# Tuning a minibinder against a bacterial NTF2-family protein

The target is a bacterial protein of the nuclear transport factor 2 family, or possibly one domain of it. The site draws on helices, strands and their connecting loops, and mixes hydrophobic, aromatic and charged side chains.

Target sequence: MQEDELLEHLRSLEMELHRFETRADPKRLAQLLPPDFVEFSRSGRRYSLCDVLAEFSAPGAVLERIHSERFELAEVGDGVALLTYLSAHEDAAGAHYRWSLRSSMWLKVGSGWQMRFHQGTPEDGGEIA

Starting binder, 63 residues: VDWLDPFGGPFSEAFRRRIAEVRRRHPDDPLVNNLRYYAALDRRLAAGDDDVDAILDDMFDLI

The two are predicted to dock like this:
Amino acid sequence: MQEDELLEHLRSLEMELHRFETRADPKRLAQLLPPDFVEFSRSGRRYSLCDVLAEFSAPGAVLERIHSERFELAEVGDGVALLTYLSAHEDAAGAHYRWSLRSSMWLKVGSGWQMRFHQGTPEDGGEIA
Amino acid sequence: VDWLDPFGGPFSEAFRRRIAEVRRRHPDDPLVNNLRYYAALDRRLAAGDDDVDAILDDMFDLI
Repeated sequence: MQEDELLEHLRSLEMELHRFETRADPKRLAQLLPPDFVEFSRSGRRYSLCDVLAEFSAPGAVLERIHSERFELAEVGDGVALLTYLSAHEDAAGAHYRWSLRSSMWLKVGSGWQMRFHQGTPEDGGEIA
Repeated sequence: VDWLDPFGGPFSEAFRRRIAEVRRRHPDDPLVNNLRYYAALDRRLAAGDDDVDAILDDMFDLI
């Protein structure tokens, strides 16, 4: 797969994980997130797959949209890709807030890909509050 | 008028005080007006996690 094709593929999987329908679907989450998944959150906490599943199963997540942009891909090993981007929450008026720098390590597993690691970092000086 | 907690009935006095504090510190954050955020916050507070700024930073913002 050419690098531009891989970028588009992993971007689409990342954006799928931002959708409410995906976050409400534990079977799909388990296909995209391996049992040893780890996230370092914006607040500097460590979350396991079980922690993420618990957070996504809480009622009410439907009302928040995730905006994402400026995806970049680096293949750092055979079947190992680092995906970086900017994300924000989008309110009902379409304004973006809670900007974050994001990094994800994607691993090729069989015929698919799984996100082994994710980190979010607050972006200093977000443009919209 | 008290809000009904979708997970267990009316919010407690202690919880209402904590919500008022969160709203004062983050008046422009749309998440602090989301009733479902308050239910998740109440669950974390009941479990002994009282760092509301960390909870607000992480709530619905994982992945």

All structures and binding effects here are computed, so however plausible, they remain predictions. Each mutant is built on and compared with the baseline, the best design so far. Substitutions are always in the binder, and the residues they contact belong to the target.

## L62→M and I63→W

The starting binder has no reliable placement on the target, so its last two residues, L62 and I63, have no known partners. With methionine and tryptophan there, predicted affinity decreases. The mutant also lacks a dependable pose, leaving no contacts to explain why.

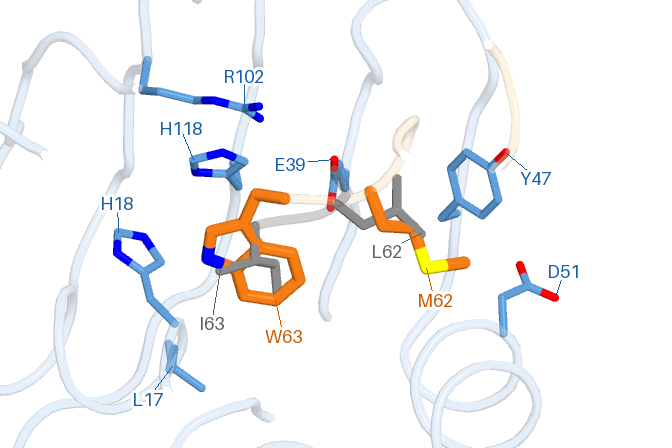
Binder I63→W and L62→M near target L17, H18, E39 and Y47, with old side chains gray, new ones orange and target residues blue. Throughout, dashed lines are the polar contacts of just the one model drawn; the description keeps to bonds found in a majority of the models.

## L31→F and I63→K

Loop residue L31 turns aromatic and the terminal I63 gains a positive charge. By the model, this mutant is less likely to bind. Its position is still uncertain, so neither substitution can be singled out.

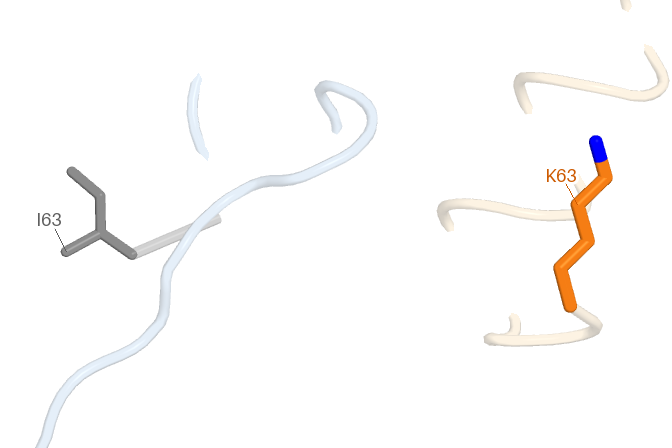
Binder I63→K, with the old binder laid onto the new pose and no target residue close enough to draw.

## F7→Y and L62→M

Loop residue F7 acquires a hydroxyl, while L62 becomes a more flexible methionine. Predicted affinity falls. Again no trustworthy complex emerges, and the starting design remains the baseline.

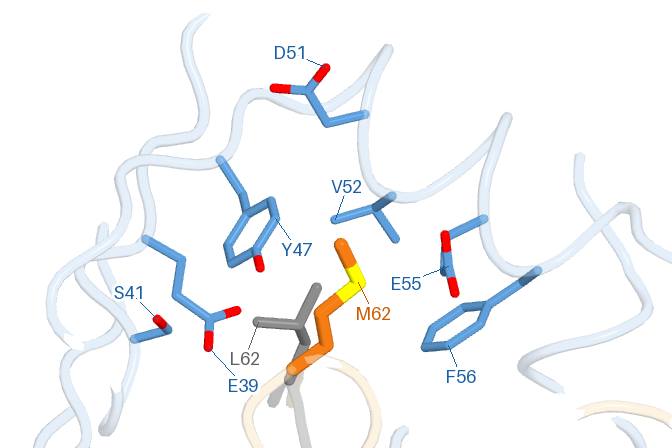
Binder L62→M beside target E39, Y47, V52, E55 and F56.

## A39→T and L56→Y

A39 in helix 2 and L56 in helix 3, neither with established contacts, become larger and more polar. Predicted affinity increases, and this mutant becomes the baseline. The binder now has a credible pose: T39 rests against target P59, and the backbone of Y56 hydrogen-bonds to target R98. Threonine may fill space that alanine cannot, though either substitution could be responsible.

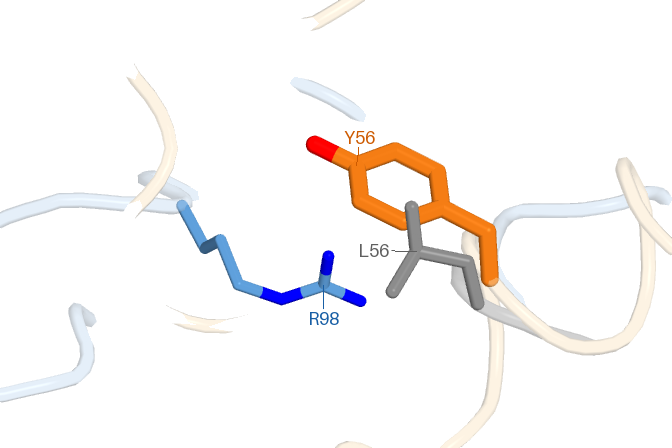
Binder L56→Y beside target R98.

## R36→L, T39→A and M59→T

R36 forms a salt bridge with target E64, T39 leans on P59, and M59 grazes E55, H89 and R98. The triple mutant is less likely to bind, by the model, and its pose becomes unreliable. It keeps Y56, so that tyrosine alone does not secure the placement.

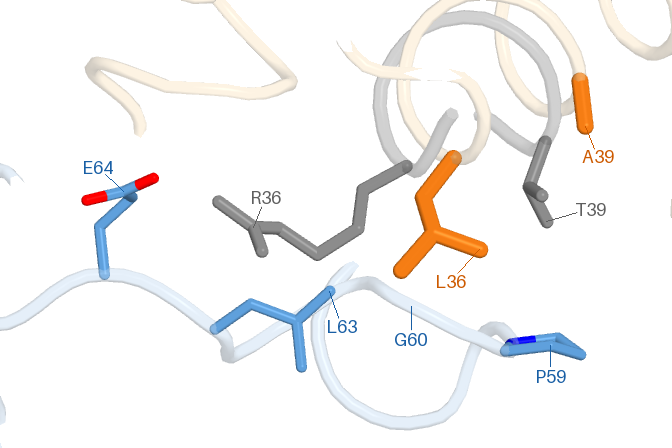
Binder R36→L and T39→A, laid onto the earlier design's pose, near target P59, G60, L63 and E64.

## P10→Q, R36→G and F60→G

P10 has no steady partner, R36 pairs with target E64, and F60 hydrogen-bonds to H89 through its backbone. With these substitutions predicted affinity rises, and all three are carried forward. Q10 stays off the interface, G36 just brushes target G60 and V62, and G60 in the binder keeps the H89 bond. The salt bridge is evidently dispensable, and shedding bulk may let the binder settle more easily.

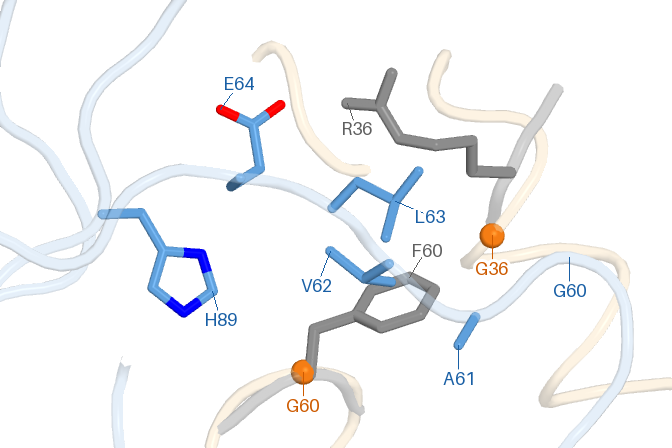
Binder R36→G and F60→G near target G60, V62, E64 and H89.

## D58→E and L62→M

D58, in helix 3, hydrogen-bonds to target S41, S43 and Y47 and to the backbone of R42 and S43. L62 nestles among E39, Y47, V52 and E55, its backbone bonded to R23. Predicted affinity decreases sharply, and the pose is no longer dependable. Glutamate keeps the charge, but its extra methylene could push the carboxylate out of that network; methionine may share the blame.

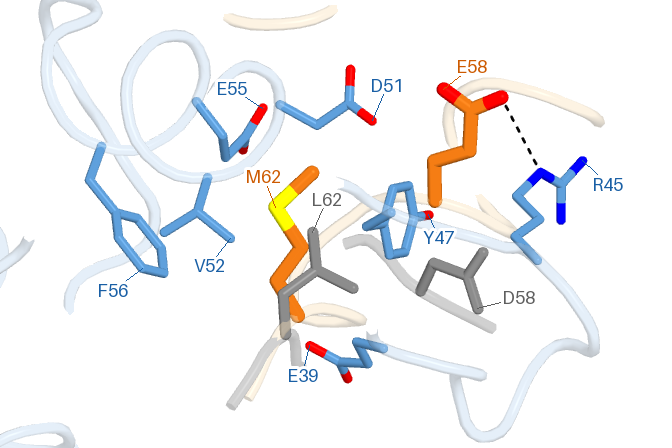
Binder L62→M and D58→E near target E39, R45, Y47, V52 and E55.

## W3→Y, L41→F and M59→V

W3 and L41 make no lasting target contact, and M59 only skims V62, H89 and R98. Predicted affinity is essentially unchanged, so the baseline stays. Y3 and F41 find no partners, and V59 lightly meets target E55 and V62. Binder D57 gains a salt bridge to R42 while I63 loses its backbone bond to H18, changes that may offset each other.

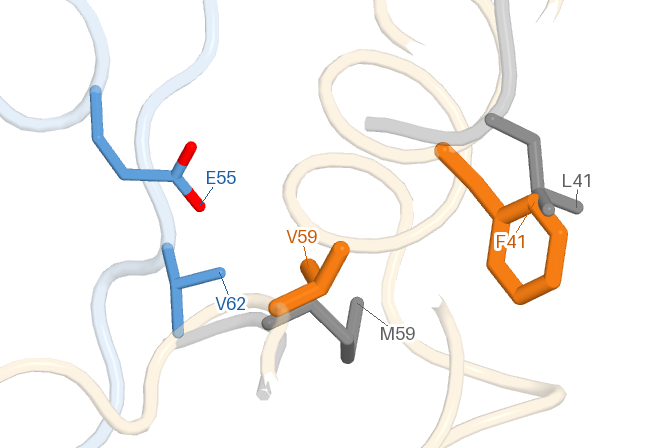
Binder M59→V and L41→F, with target E55 and V62.

## R43→L and L62→M

R43, in helix 2, forms a salt bridge with target E55, which L62 also touches along with E39, Y47 and V52. The model makes this mutant less likely to bind. L43 merely grazes P59, and M62 keeps the backbone bond to R23 but loses E39. Either the missing charge pair or the poorer fit could account for the decline.

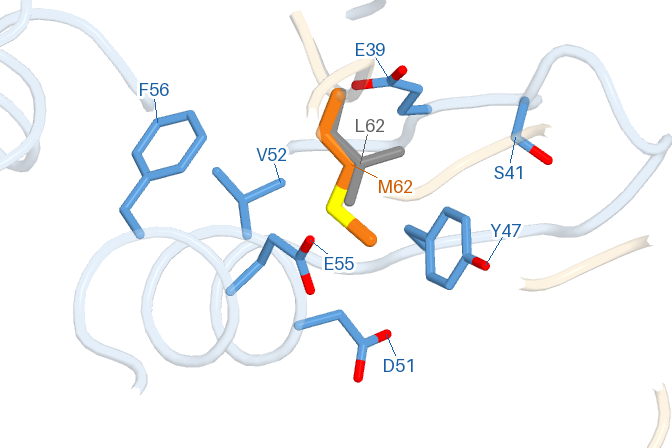
Binder L62→M among target E39, Y47, V52, E55 and F56.

## P30→N, R44→F and L62→W

P30 lies against target Y97, and L62 occupies its niche by Y47 and V52. R44 hydrogen-bonds to Y47 and pairs with E55, despite the like charge of target R45 nearby. A large decrease in predicted affinity follows, with no reliable pose. Phenylalanine cannot reproduce arginine's polar bonds, and tryptophan may be too big for the leucine's place.

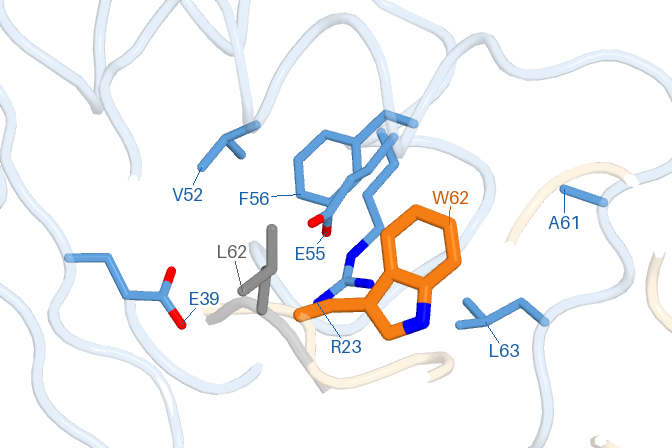
Binder L62→W near target R23, E39, V52, E55 and F56.

## D58→I and L62→A

These substitutions remove the D58 carboxylate from target S41, S43 and Y47, and trim L62 where it meets E39 and V52. Predicted affinity decreases. I58 only rests on R45, while A62 touches Y47, E55 and F56, its backbone now bonded to E55. Binder G36 and Y37 gain bonds to target G60 and E64, but R43 loses its salt bridge. The binder seems to shift without making up for the lost network.

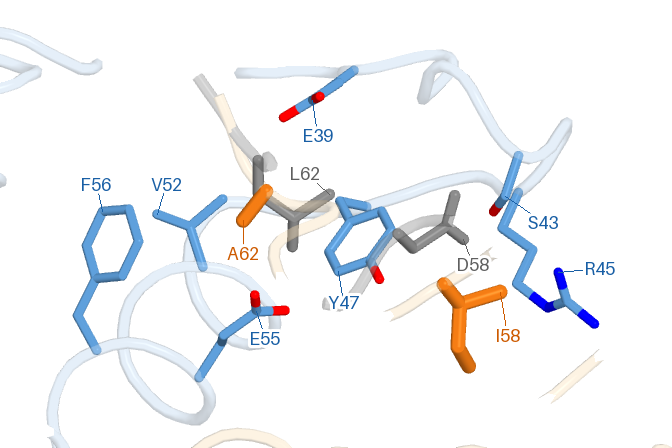
Binder L62→A and D58→I near target S43, R45, Y47, E55 and F56.

## D49→Y, D51→I and D57→E

Loop residues D49 and D51 both form salt bridges with target R45. D57 touches S43, and its backbone bonds to R42 and R98. This mutant is far less likely to bind, by the model, and cannot be placed with confidence. Stripping both acidic partners from R45 is a plausible cause, although the glutamate's effect is not isolated.

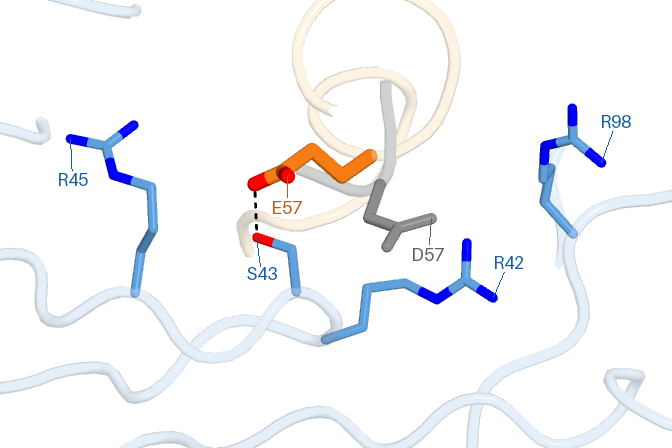
Binder D57→E near target R42, S43, R45 and R98.

## D29→K, A54→Y and Y56→R

D29 sits against target Y97 and pairs with R98, A54 lies against R45, and the Y56 backbone bonds to R98. Predicted affinity drops steeply, and no convincing pose remains. Two new positive charges near R98 probably repel it, and tyrosine may crowd R45.

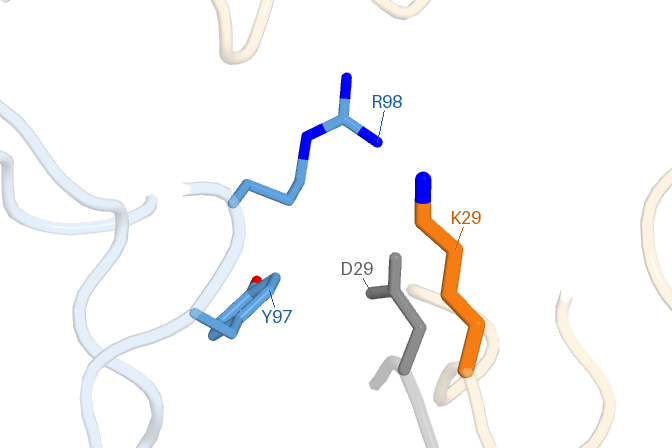
Binder D29→K, laid onto the earlier design's pose, beside target Y97 and R98.

## G36→R, Y56→L and G60→F

Three positions return to their starting residues. G36 brushes target G60 and V62, while Y56 and binder G60 make backbone bonds to R98 and H89. Predicted affinity decreases. Both bonds survive, R36 presses on target G60 and V62 with no E64 salt bridge, and F60 meets A61. Added contact brings no net benefit, which fits a preference for glycine at 36 or 60, though losing the tyrosine may matter too.

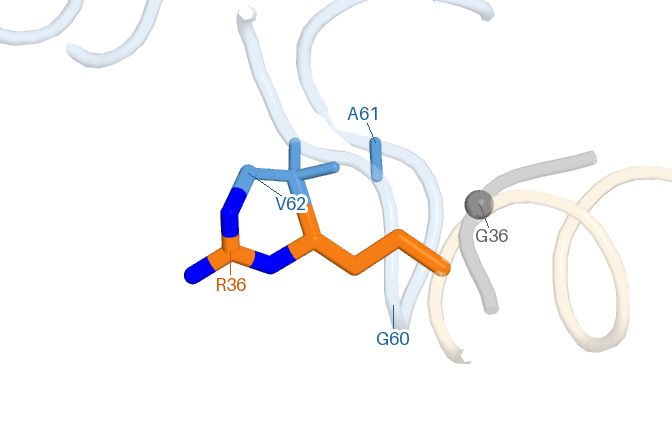
Binder G36→R against target G60, A61 and V62.

## R17→A, V32→L and M59→V

R17 in helix 1 and loop residue V32 have no steady target contacts, and M59 is at the fringe of V62, H89 and R98. By the model this mutant is more likely to bind, and it becomes the baseline. The contacts are unchanged and do not explain the gain. V59 also appeared in a neutral mutant, so the benefit may come from the other two acting within the binder.

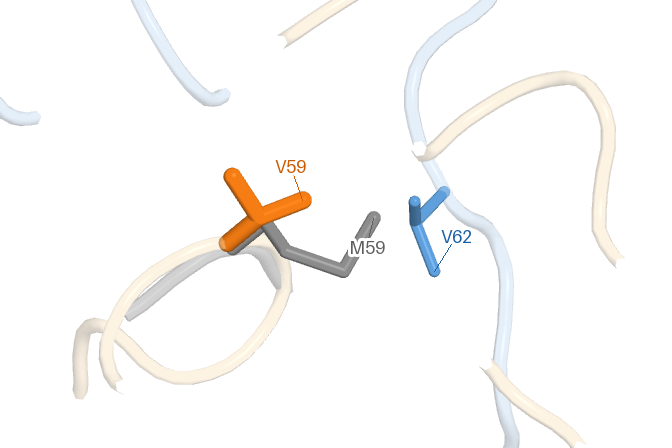
Binder M59→V beside target V62.

## D61→P and I63→T

D61 forms salt bridges with target R42 and R102, hydrogen-bonds to H89, and also holds R102 through its backbone. I63 sits among L17, L33, F37, V52, F56 and M115, with backbone bonds to H18 and E39. The decrease in predicted affinity is large, and the pose becomes uncertain. Proline removes a charge and constrains the backbone, while threonine puts a hydroxyl in a hydrophobic pocket. Either could be costly.

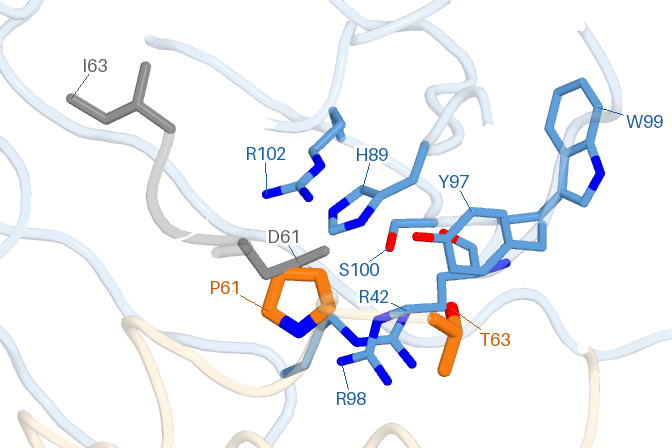
Binder I63→T and D61→P, laid onto the earlier design's pose, with target R42, H89, R98 and R102.

## P30→Q and D57→Y

P30 touches target Y97, and D57 lies against R42 and S43, with backbone bonds to R42 and R98. Predicted affinity increases, and both substitutions are kept. Y57 gives up the R98 bond but extends to P122, plausibly because a ring covers more surface. Q30 still meets Y97, and binder L31 gains a backbone bond to that tyrosine, perhaps freed by the proline's removal.

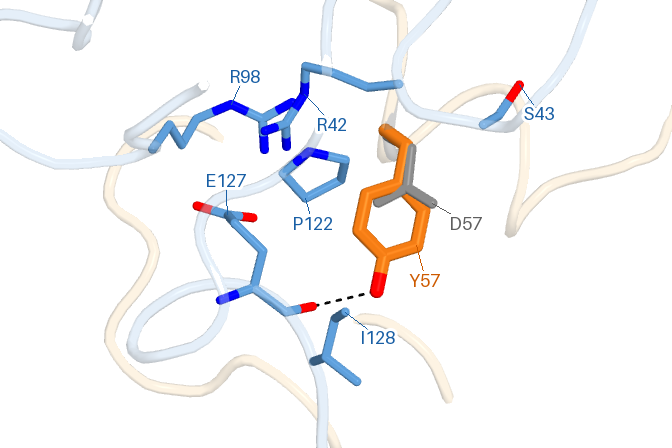
Binder D57→Y near target R42, S43, R98 and P122.

## L31→F, R43→Q and Y57→H

L31 contacts target H89, Y97 and R98, R43 now rests on A58, and Y57 spans R42, S43 and P122. The modelled chance of binding goes down. Q43 bonds to the P59 backbone, but H57 no longer reaches P122. F31 picks up V62 while losing Y97, as does binder D29 in the latter case. The reduced hold on Y97 and P122 probably outweighs the additions.

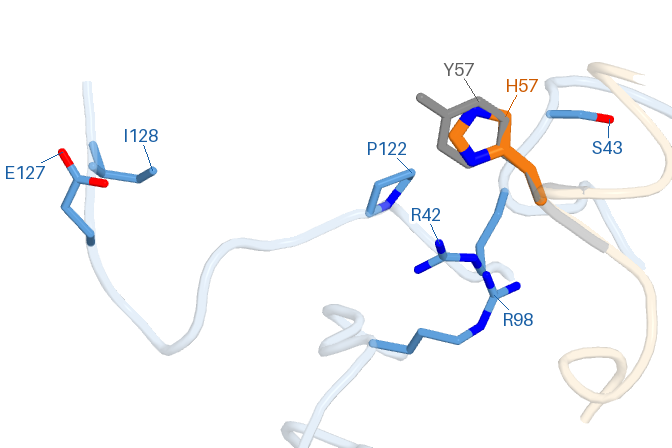
Binder Y57→H near target R42, S43, R98 and P122.

## Y37→W and L62→A

Y37, in helix 2, has no steady partner, whereas L62 contacts target E39, Y47, V52 and E55. Predicted affinity declines. W37 scarcely reaches V62. A62 keeps the R23 backbone bond and touches V52 and F56, but loses E39, Y47 and E55, suggesting that alanine underfills the space.

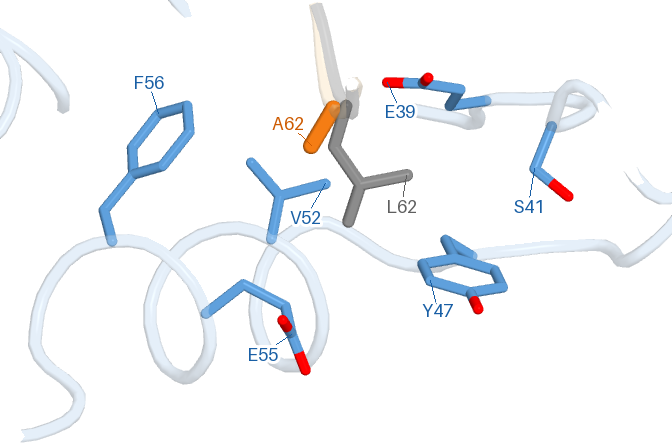
Binder L62→A among target E39, Y47, V52, E55 and F56.

## The final design

The best design is the P30→Q, D57→Y mutant, which also carries P10→Q, R17→A, V32→L, R36→G, A39→T, L56→Y, M59→V and F60→G. Its predicted affinity is far higher than the starting binder's, and its interface is modelled with confidence.

Final sequence: VDWLDPFGGQFSEAFRARIAEVRRRHPDDQLLNNLGYYTALDRRLAAGDDDVDAIYYDVGDLI

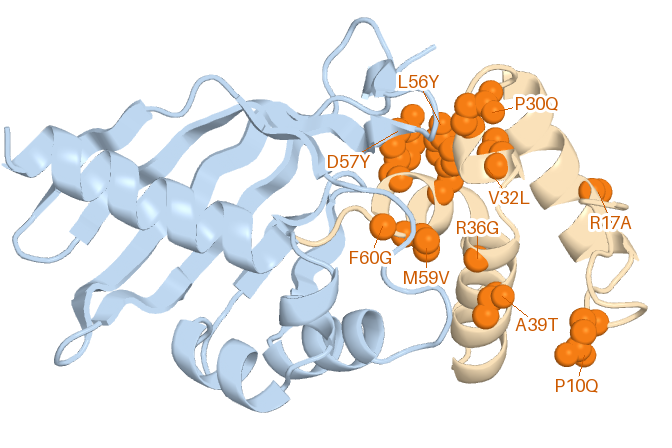
The final complex, with the target pale blue, the binder pale orange and side chains that differ from the start as orange spheres.

## What this target wants

The predictions favor a C-terminal anchor that combines acidic and aliphatic side chains. Binder D58 supplies a short carboxylate to target S41, S43 and Y47, and D61 pairs with R42, R98 and R102. L62 fits beside Y47 and V52, and I63 fills the hydrophobic pocket of L17, L33, F37, F56 and M115. Every mutant altering one of these four has lower predicted affinity, though none changes a single residue alone.

Around this anchor, the model favors binder D29 facing target R98, D49 and D51 facing R45, and R44 engaging Y47 and E55. It also prefers leucine at 31 against target Y97, tyrosine at 57 reaching P122, and small residues at 36, 54 and 60.

The changes to avoid, by these predictions, are positive charges near target R98, loss of the carboxylates facing its arginines, and resizing or adding polarity to the binder's last two side chains.